# Designing an antibody Fv against a bacterial BON domain-containing protein

Target sequence: IRIGSNISMSTKTHYSWLTSKVKTQLLTTDNISSNNIKVITENGEVFLMGLVTDAEANTAVDVARNVSGVERVIKVFEYL

Starting Fv, with heavy (HC) and light (LC) chains each numbered sequentially: VH: DVQLQESGPSLVKPSQTLSLTCSVTGDSVGSHQWSWIRKFPGNRLEYMGYVSALGSTTYNPSLKSRISITRDTSKNQYYLDLNSVTTEDTATYYCANVNLQYWGQGTLVTVSA VL: DIVLTQSPATLSVTPGNSVSLSCRASQSIRQTLHWYQQKSHESPRLLIKYANTLMSGIPSRFRGRGRGTRFRLSINSVETEDFGMYFCQQDDLELNTFGGGTKLEIK

Backbone model:
Amino acid sequence: IRIGSNISMSTKTHYSWLTSKVKTQLLTTDNISSNNIKVITENGEVFLMGLVTDAEANTAVDVARNVSGVERVIKVFEYL
Amino acid sequence: DVQLQESGPSLVKPSQTLSLTCSVTGDSVGSHQWSWIRKFPGNRLEYMGYVSALGSTTYNPSLKSRISITRDTSKNQYYLDLNSVTTEDTATYYCANVNLQYWGQGTLVTVSA
Amino acid sequence: DIVLTQSPATLSVTPGNSVSLSCRASQSIRQTLHWYQQKSHESPRLLIKYANTLMSGIPSRFRGRGRGTRFRLSINSVETEDFGMYFCQQDDLELNTFGGGTKLEIK
Repeated sequence: IRIGSNISMSTKTHYSWLTSKVKTQLLTTDNISSNNIKVITENGEVFLMGLVTDAEANTAVDVARNVSGVERVIKVFEYL
Repeated sequence: DVQLQESGPSLVKPSQTLSLTCSVTGDSVGSHQWSWIRKFPGNRLEYMGYVSALGSTTYNPSLKSRISITRDTSKNQYYLDLNSVTTEDTATYYCANVNLQYWGQGTLVTVSA
Repeated sequence: DIVLTQSPATLSVTPGNSVSLSCRASQSIRQTLHWYQQKSHESPRLLIKYANTLMSGIPSRFRGRGRGTRFRLSINSVETEDFGMYFCQQDDLELNTFGGGTKLEIK
């Protein structure tokens, strides 16, 4: 299973409002390419995955943990 | 614009429970993680634990079952209870937000007979 | 547990000189190392996040470097307002930990 391309069809069609909020904040954040970061939420936990630099990972985690409603952020990155 | 303020007694007797309140303004206690940190007289900082947006907790193992962090979202406050204190729990106690950017002013709690 | 070891414990400096403070992690924390200043009678102030990112409003004489297990905080041309305690902190794991601190004092 490839991480970046194997999101299930039901997951793609049932994004939570929290996923949308996190993705929106990442999209508006300088110094990261939000297209390289997948966001999945479950019960307030935010999973961040993708192929990123350390700087991109740090920024993404900081943004995500400060979004209202986030329980915790779980890093599932591969690093360049 | 997030502000935190600790309140509670400044003196606690050994074997009692140390109880502190953090009042939060500029953000909702129910929306984020909130932490307790203490600084001992020798300038050592200890991260005590946090309460999450959904109310779950994670505690420093060194405090084991003595610590409880709870919250009241209707009052926008969260709390520290530390049971069975000794003089070694004398410290300045701080509340802080998730990334430890916003801190309260700190409150000194002395544990003394 | 990740242990952060700061050195030296105390650093005496004449204002105008430059200093470097060390923080060593017991295992790699990549760049998830943050620096705080605490002056007398104040709460800790976040200076640098993620090893090298200076927080808004912090003077450019402060600089952070490092990755992995070895990190440094530099202060170029120390000013009298810089004296106080400096702490490193990591949040790479579920629970935060702090270094033991370095006291920066006037020589």

Every structure and outcome here is a computed prediction, not a measurement.

## CDR-H2 and the target's Glu71

Would HC Leu54→Arg with HC Ser56→Arg strengthen the starting design's grip?

Result: Yes, predicted binding strengthens, and this becomes the running best. HC Arg54 keeps leucine's packing and backbone hydrogen bond with the target's Glu71 and also reaches Asn43. (Residues without a chain label are the target's.) HC Arg56 trades serine's hydrogen bond to Glu71 for packing there and a bond to the Asn43 backbone. HC Gln33 loses its bond to the Glu71 backbone, but long, positive side chains plausibly suit this acidic spot.

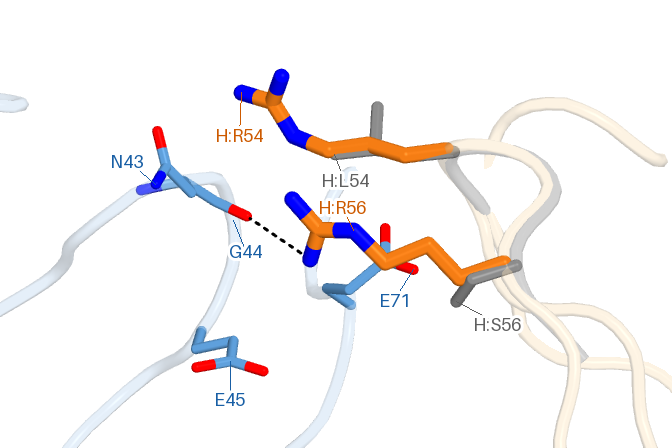
HC Leu54→Arg and Ser56→Arg near Asn43 and Glu71, with old side chains gray, new ones orange and target residues blue. Here and below, any dashes link polar atoms that lie close in one sampled model; the description keeps to bonds found in a majority of the models.

## Contacts across both chains

Do HC Arg56→Thr and LC Arg30→Lys together improve, impair or maintain binding?

Result: They likely impair it severely, leaving no reliable pose. Threonine is probably too short to reach Asn43 as HC Arg56 does. LC Arg30 forms a salt bridge with Asp54 and lies against Tyr79; lysine keeps the charge but lacks arginine's flat tip. Either change could be responsible.

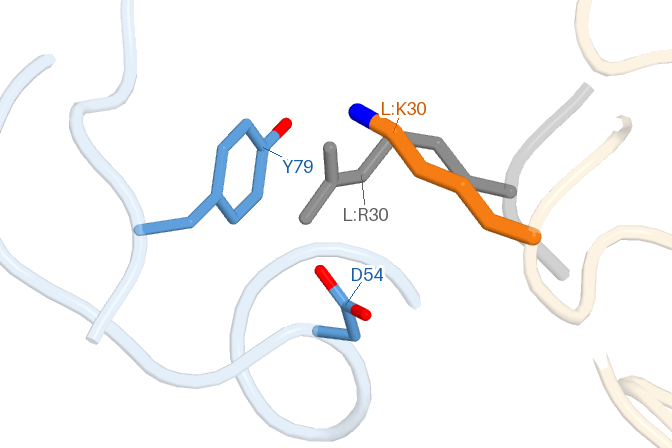
LC Arg30→Lys beside Asp54 and Tyr79.

Do LC Thr32→Val and LC Tyr50→Glu make a weaker binder?

Result: Yes, far weaker in prediction, with no dependable placement. LC Thr32 only grazes Asn58 and Lys75, whereas LC Tyr50 rests on the helix at Asn58 and Asp62. Glutamate removes that ring and may be repelled by Asp62.

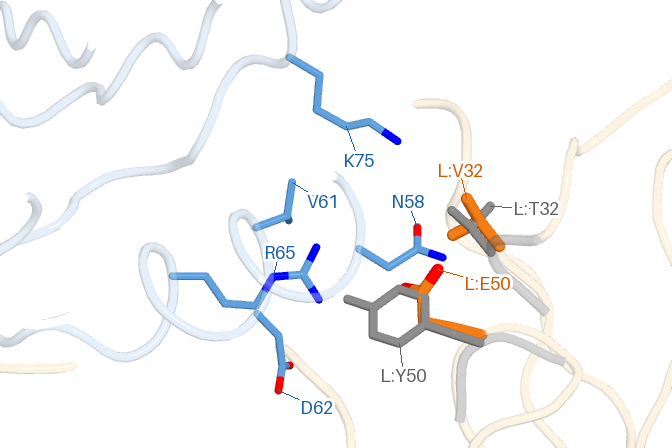
LC Tyr50→Glu and Thr32→Val overlaid on the earlier pose, near Asn58, Asp62 and Lys75.

True or false: a design with HC Ser31→Thr and LC Arg30→Ile binds about as well as the running best?

Result: False; it is predicted to bind much worse, and its pose is uncertain. HC Ser31 hydrogen-bonds to Ser68 and pairs backbones with Gly69, an approach that threonine's extra methyl might crowd. Isoleucine, meanwhile, cannot form a salt bridge with Asp54.

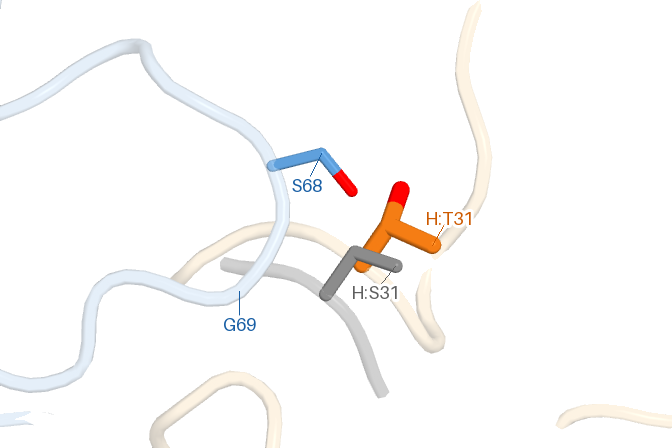
HC Ser31→Thr beside Ser68 and Gly69.

Is HC Ser52→Lys with HC Arg56→Asn affinity-enhancing, affinity-reducing or neutral?

Result: Strongly affinity-reducing in the model, which finds no convincing complex. HC Ser52 sits against Glu71 and hydrogen-bonds to it. Lysine offers a complementary charge but may not fit, while asparagine lacks the reach of HC Arg56.

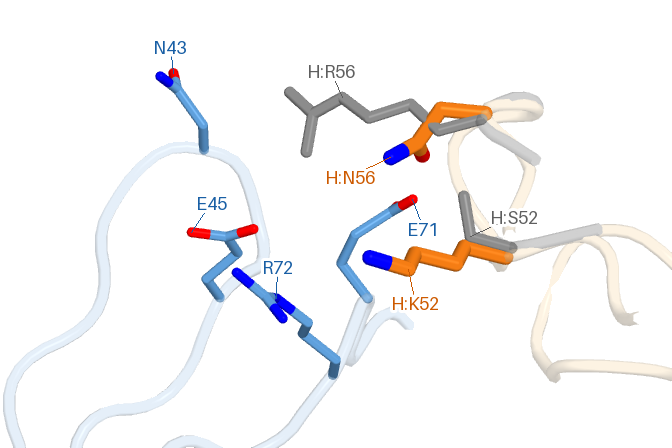
HC Ser52→Lys and Arg56→Asn overlaid on the earlier pose, near Asn43, Glu71 and Arg72.

Would HC Arg56→Lys with LC Tyr50→His tighten the grip?

Result: No, the predicted grip weakens sharply and no pose is trustworthy. Both changes look mild, yet lysine has fewer hydrogen-bond donors to offer Asn43, and histidine's smaller ring may cover Asn58 and Asp62 less well.

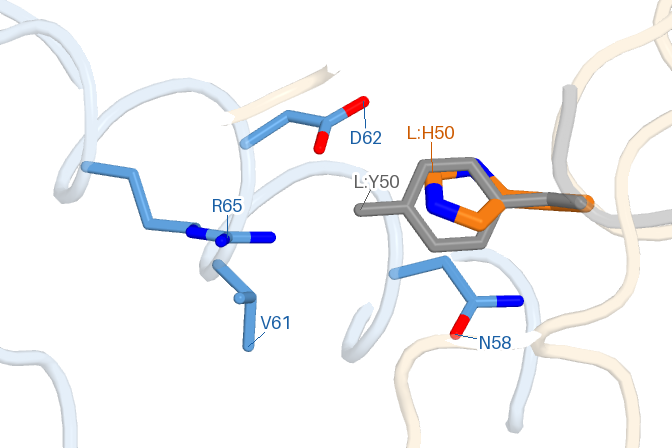
LC Tyr50→His beside Asn58, Val61, Asp62 and Arg65.

What do LC Tyr50→Phe and LC Asp91→Asn do to binding?

Result: They likely impair it greatly, leaving the docking unresolved. Phenylalanine drops the hydroxyl from the ring that lies on Asn58 and Asp62. Asparagine removes the charge that pairs LC Asp91 with Arg65. The two effects cannot be separated.

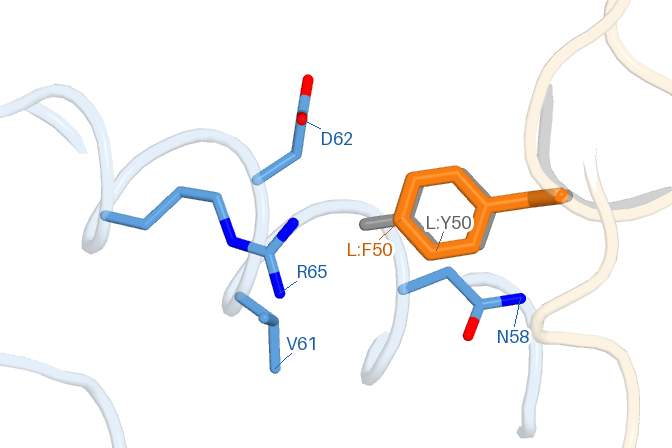
LC Tyr50→Phe overlaid on the earlier pose, near Asn58, Asp62 and Arg65.

Does HC Arg54→Leu with LC Arg30→Ile weaken the binder?

Result: Yes, it is predicted to be weaker. HC Leu54 holds Glu71 but loses Asn43. LC Ile30 still touches Tyr79 but gives up the Asp54 salt bridge, although LC Gln31 now packs against Asp54. Since a pose survives, LC Ile30 does not always prevent docking, which casts some suspicion on its earlier partner, HC Thr31.

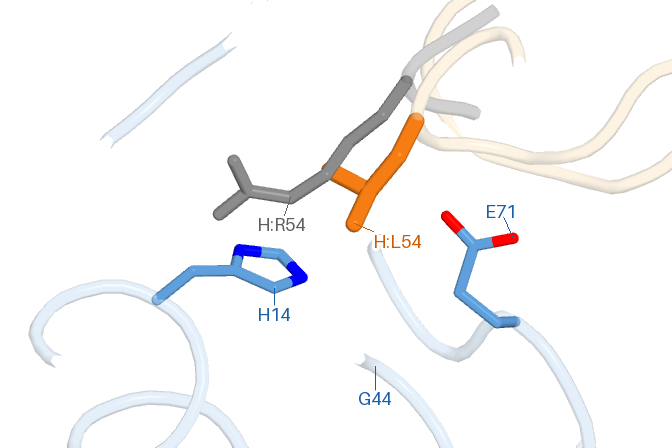
HC Arg54→Leu near His14, Gly44 and Glu71, with the old binder laid onto the new pose.

## The helix around Asp62 and Arg65

True or false: HC Val98→Ala with LC Tyr50→Trp leaves binding about the same?

Result: False; computed binding is far worse. Tryptophan keeps the contacts with Asn58 and Asp62, adding Val61 and a hydrogen bond to Asp62, and HC Arg56 gains a salt bridge with Glu71. But alanine loses valine's packing against Arg65. That loss may outweigh the gains, or the larger ring may fit awkwardly.

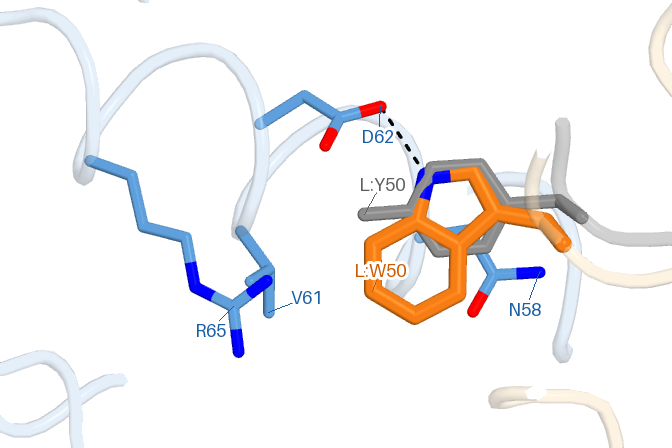
LC Tyr50→Trp beside Asn58, Val61, Asp62 and Arg65.

How would you classify HC Tyr50→Leu with LC Asp91→Pro?

Result: About neutral in prediction, so the running best stays. HC Tyr50 only brushes Arg72, and leucine makes no lasting contact. Proline gives up the Arg65 salt bridge, LC Gln31 loses its bond to Asn58, and HC Arg56 approaches the like-charged Arg72. New hydrogen bonds from HC Gln33 and HC Ala53 to Glu71 may compensate, so the LC Asp91 charge appears dispensable in this setting.

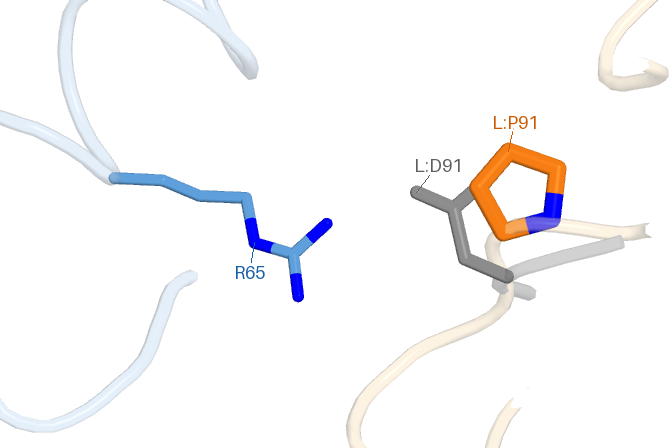
LC Asp91→Pro beside Arg65.

Would HC Arg56→Lys with LC Lys49→Gly strengthen binding?

Result: No, modelled binding falls steeply, without a credible pose. Glycine deletes a framework salt bridge to Asp62, and lysine may not reproduce arginine's hold on Asn43 and Glu71.

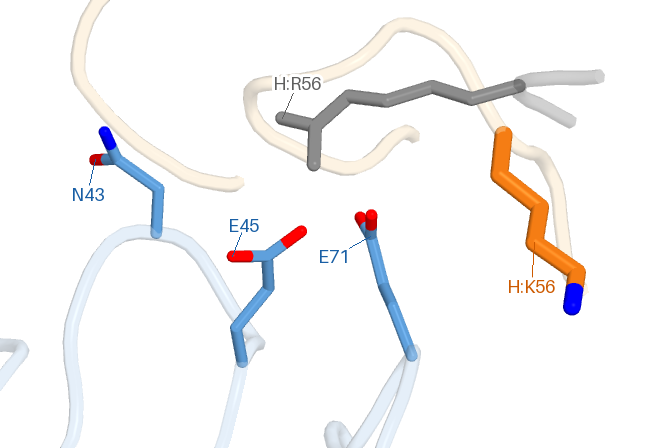
HC Arg56→Lys beside Asn43, Glu45 and Glu71.

## The heavy-chain loops and Ser68 to Glu71

Do HC Ser31→Gly and HC Gln33→Arg improve, impair or maintain binding?

Result: They likely improve it, and this design becomes the running best. Glycine loses the Ser68 contacts but keeps the backbone bond to Gly69. HC Arg33, like glutamine, only skims Glu71 and Arg72, while LC Gln31 gains packing on Asp54. These contacts do not readily explain the gain; a closer backbone fit or more positive charge near Glu71 might.

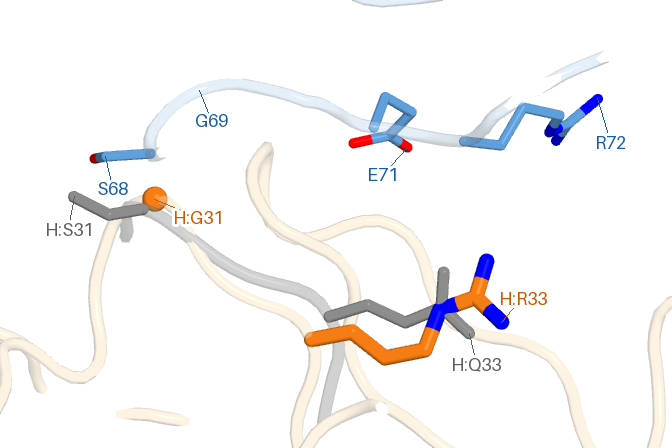
HC Ser31→Gly and Gln33→Arg near Ser68, Gly69, Glu71 and Arg72.

Do HC His32→Ser and HC Arg56→Lys make a weaker binder?

Result: Yes, a weaker one is expected. Serine loses histidine's packing against Ser68. HC Arg56 forms a salt bridge with Glu71 in the running best, but lysine hardly reaches it, so keeping the charge does not preserve the contact.

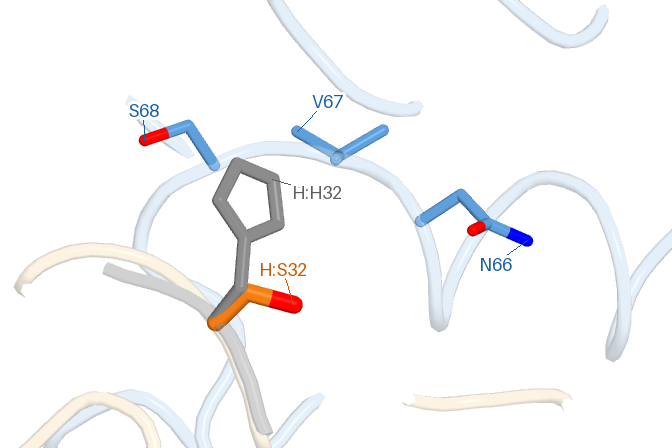
HC His32→Ser beside Asn66, Val67 and Ser68.

True or false: a design with HC Ala53→Pro and HC Val98→Tyr binds about as well as the running best?

Result: False; it is predicted to bind better and becomes the running best. Alanine touches only Gly69, whereas proline lies along Gly69, Val70 and Glu71 and may stiffen CDR-H2. Tyrosine keeps valine's packing on Arg65 with a broader surface. HC Asn99 gains a hydrogen bond to Asn66, and HC Arg33 settles against Glu71, though near the like-charged Arg65. Neither change can be credited alone.

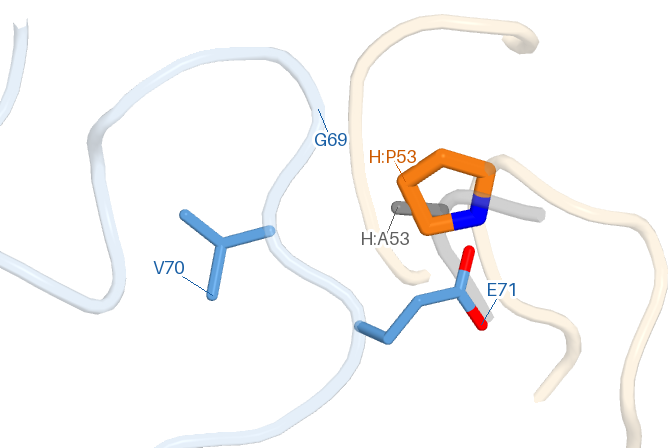
HC Ala53→Pro beside Gly69, Val70 and Glu71.

Is HC Pro53→Ser with HC Gln101→Glu enhancing, reducing or neutral?

Result: Markedly affinity-reducing, by prediction. Serine adds hydrogen bonds to the Val70 backbone and Glu71, but of proline's packing it keeps only Gly69. HC position 101 has no stable target contact either way. Proline's shape may matter more than those bonds, though the added charge could act indirectly.

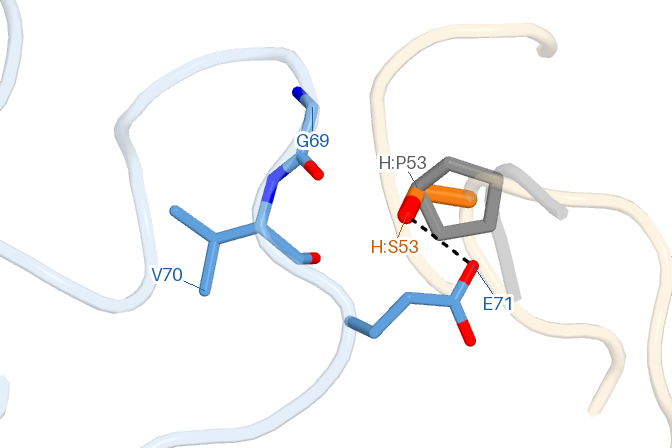
HC Pro53→Ser beside Gly69, Val70 and Glu71.

Would HC Ser52→Phe with LC Asp92→Glu strengthen the grip?

Result: No, the predicted grip is much weaker. LC Glu92 retains the Lys75 salt bridge, while phenylalanine swaps serine's hydrogen bond to Glu71 for packing on Glu71 and Arg72. HC His32 loses Ser68 and HC Arg33 loses Glu71, despite new contacts from HC Tyr98 to Asn66 and LC Glu94 to Arg72. The bulky ring may be displacing CDR-H1.

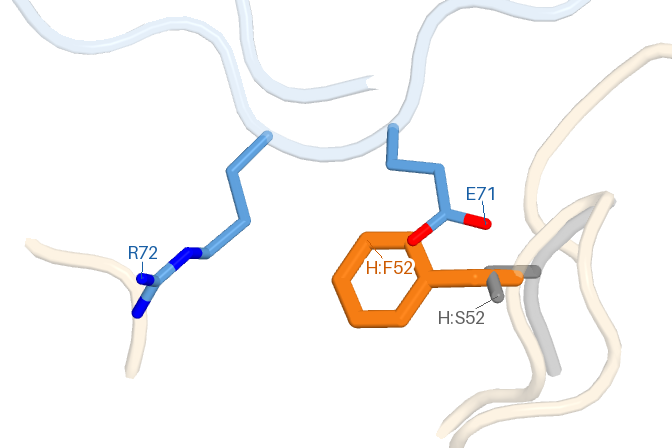
HC Ser52→Phe beside Glu71 and Arg72.

## What the target wants

The best design overall carries HC Ser31→Gly, Gln33→Arg, Ala53→Pro, Leu54→Arg, Ser56→Arg and Val98→Tyr, and is predicted to bind far better than the start, in a confidently modelled complex.

Final sequence: VH: DVQLQESGPSLVKPSQTLSLTCSVTGDSVGGHRWSWIRKFPGNRLEYMGYVSPRGRTTYNPSLKSRISITRDTSKNQYYLDLNSVTTEDTATYYCANYNLQYWGQGTLVTVSA VL: DIVLTQSPATLSVTPGNSVSLSCRASQSIRQTLHWYQQKSHESPRLLIKYANTLMSGIPSRFRGRGRGTRFRLSINSVETEDFGMYFCQQDDLELNTFGGGTKLEIK

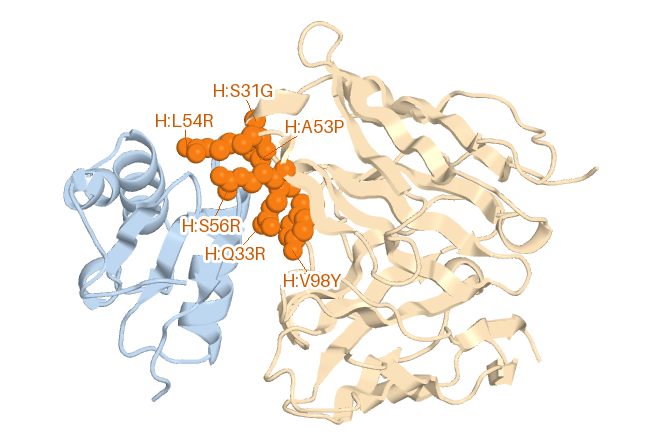
The final complex, with the target pale blue, the binder pale orange and side chains that differ from the start as orange spheres.

Along the Ser68 to Glu71 loop, the predictions favor close fit: glycine at HC 31, histidine at HC 32, a small hydrogen-bonding serine at HC 52 and proline at HC 53. Around Glu71 they favor arginines at HC 33, 54 and 56, although the last has no clear contact in the final model. HC Tyr98 covers Arg65, and HC Asn99 bonds to Asn66.

The unchanged light chain supplies complementary charges: LC Arg30 and Arg67 for Asp54, LC Lys49 for Asp62, LC Asp91 and Glu94 for Arg65, and LC Asp92 for Lys75. LC Gln31 bonds to Asn58, and LC Tyr50 lies over Asn58 and Asp62.

The predictions argue against bulk at HC 52, shrinking HC 98, and replacing HC Arg56, LC Arg30 or LC Tyr50, even with similar residues. Because every change came paired with another, these preferences remain inferences.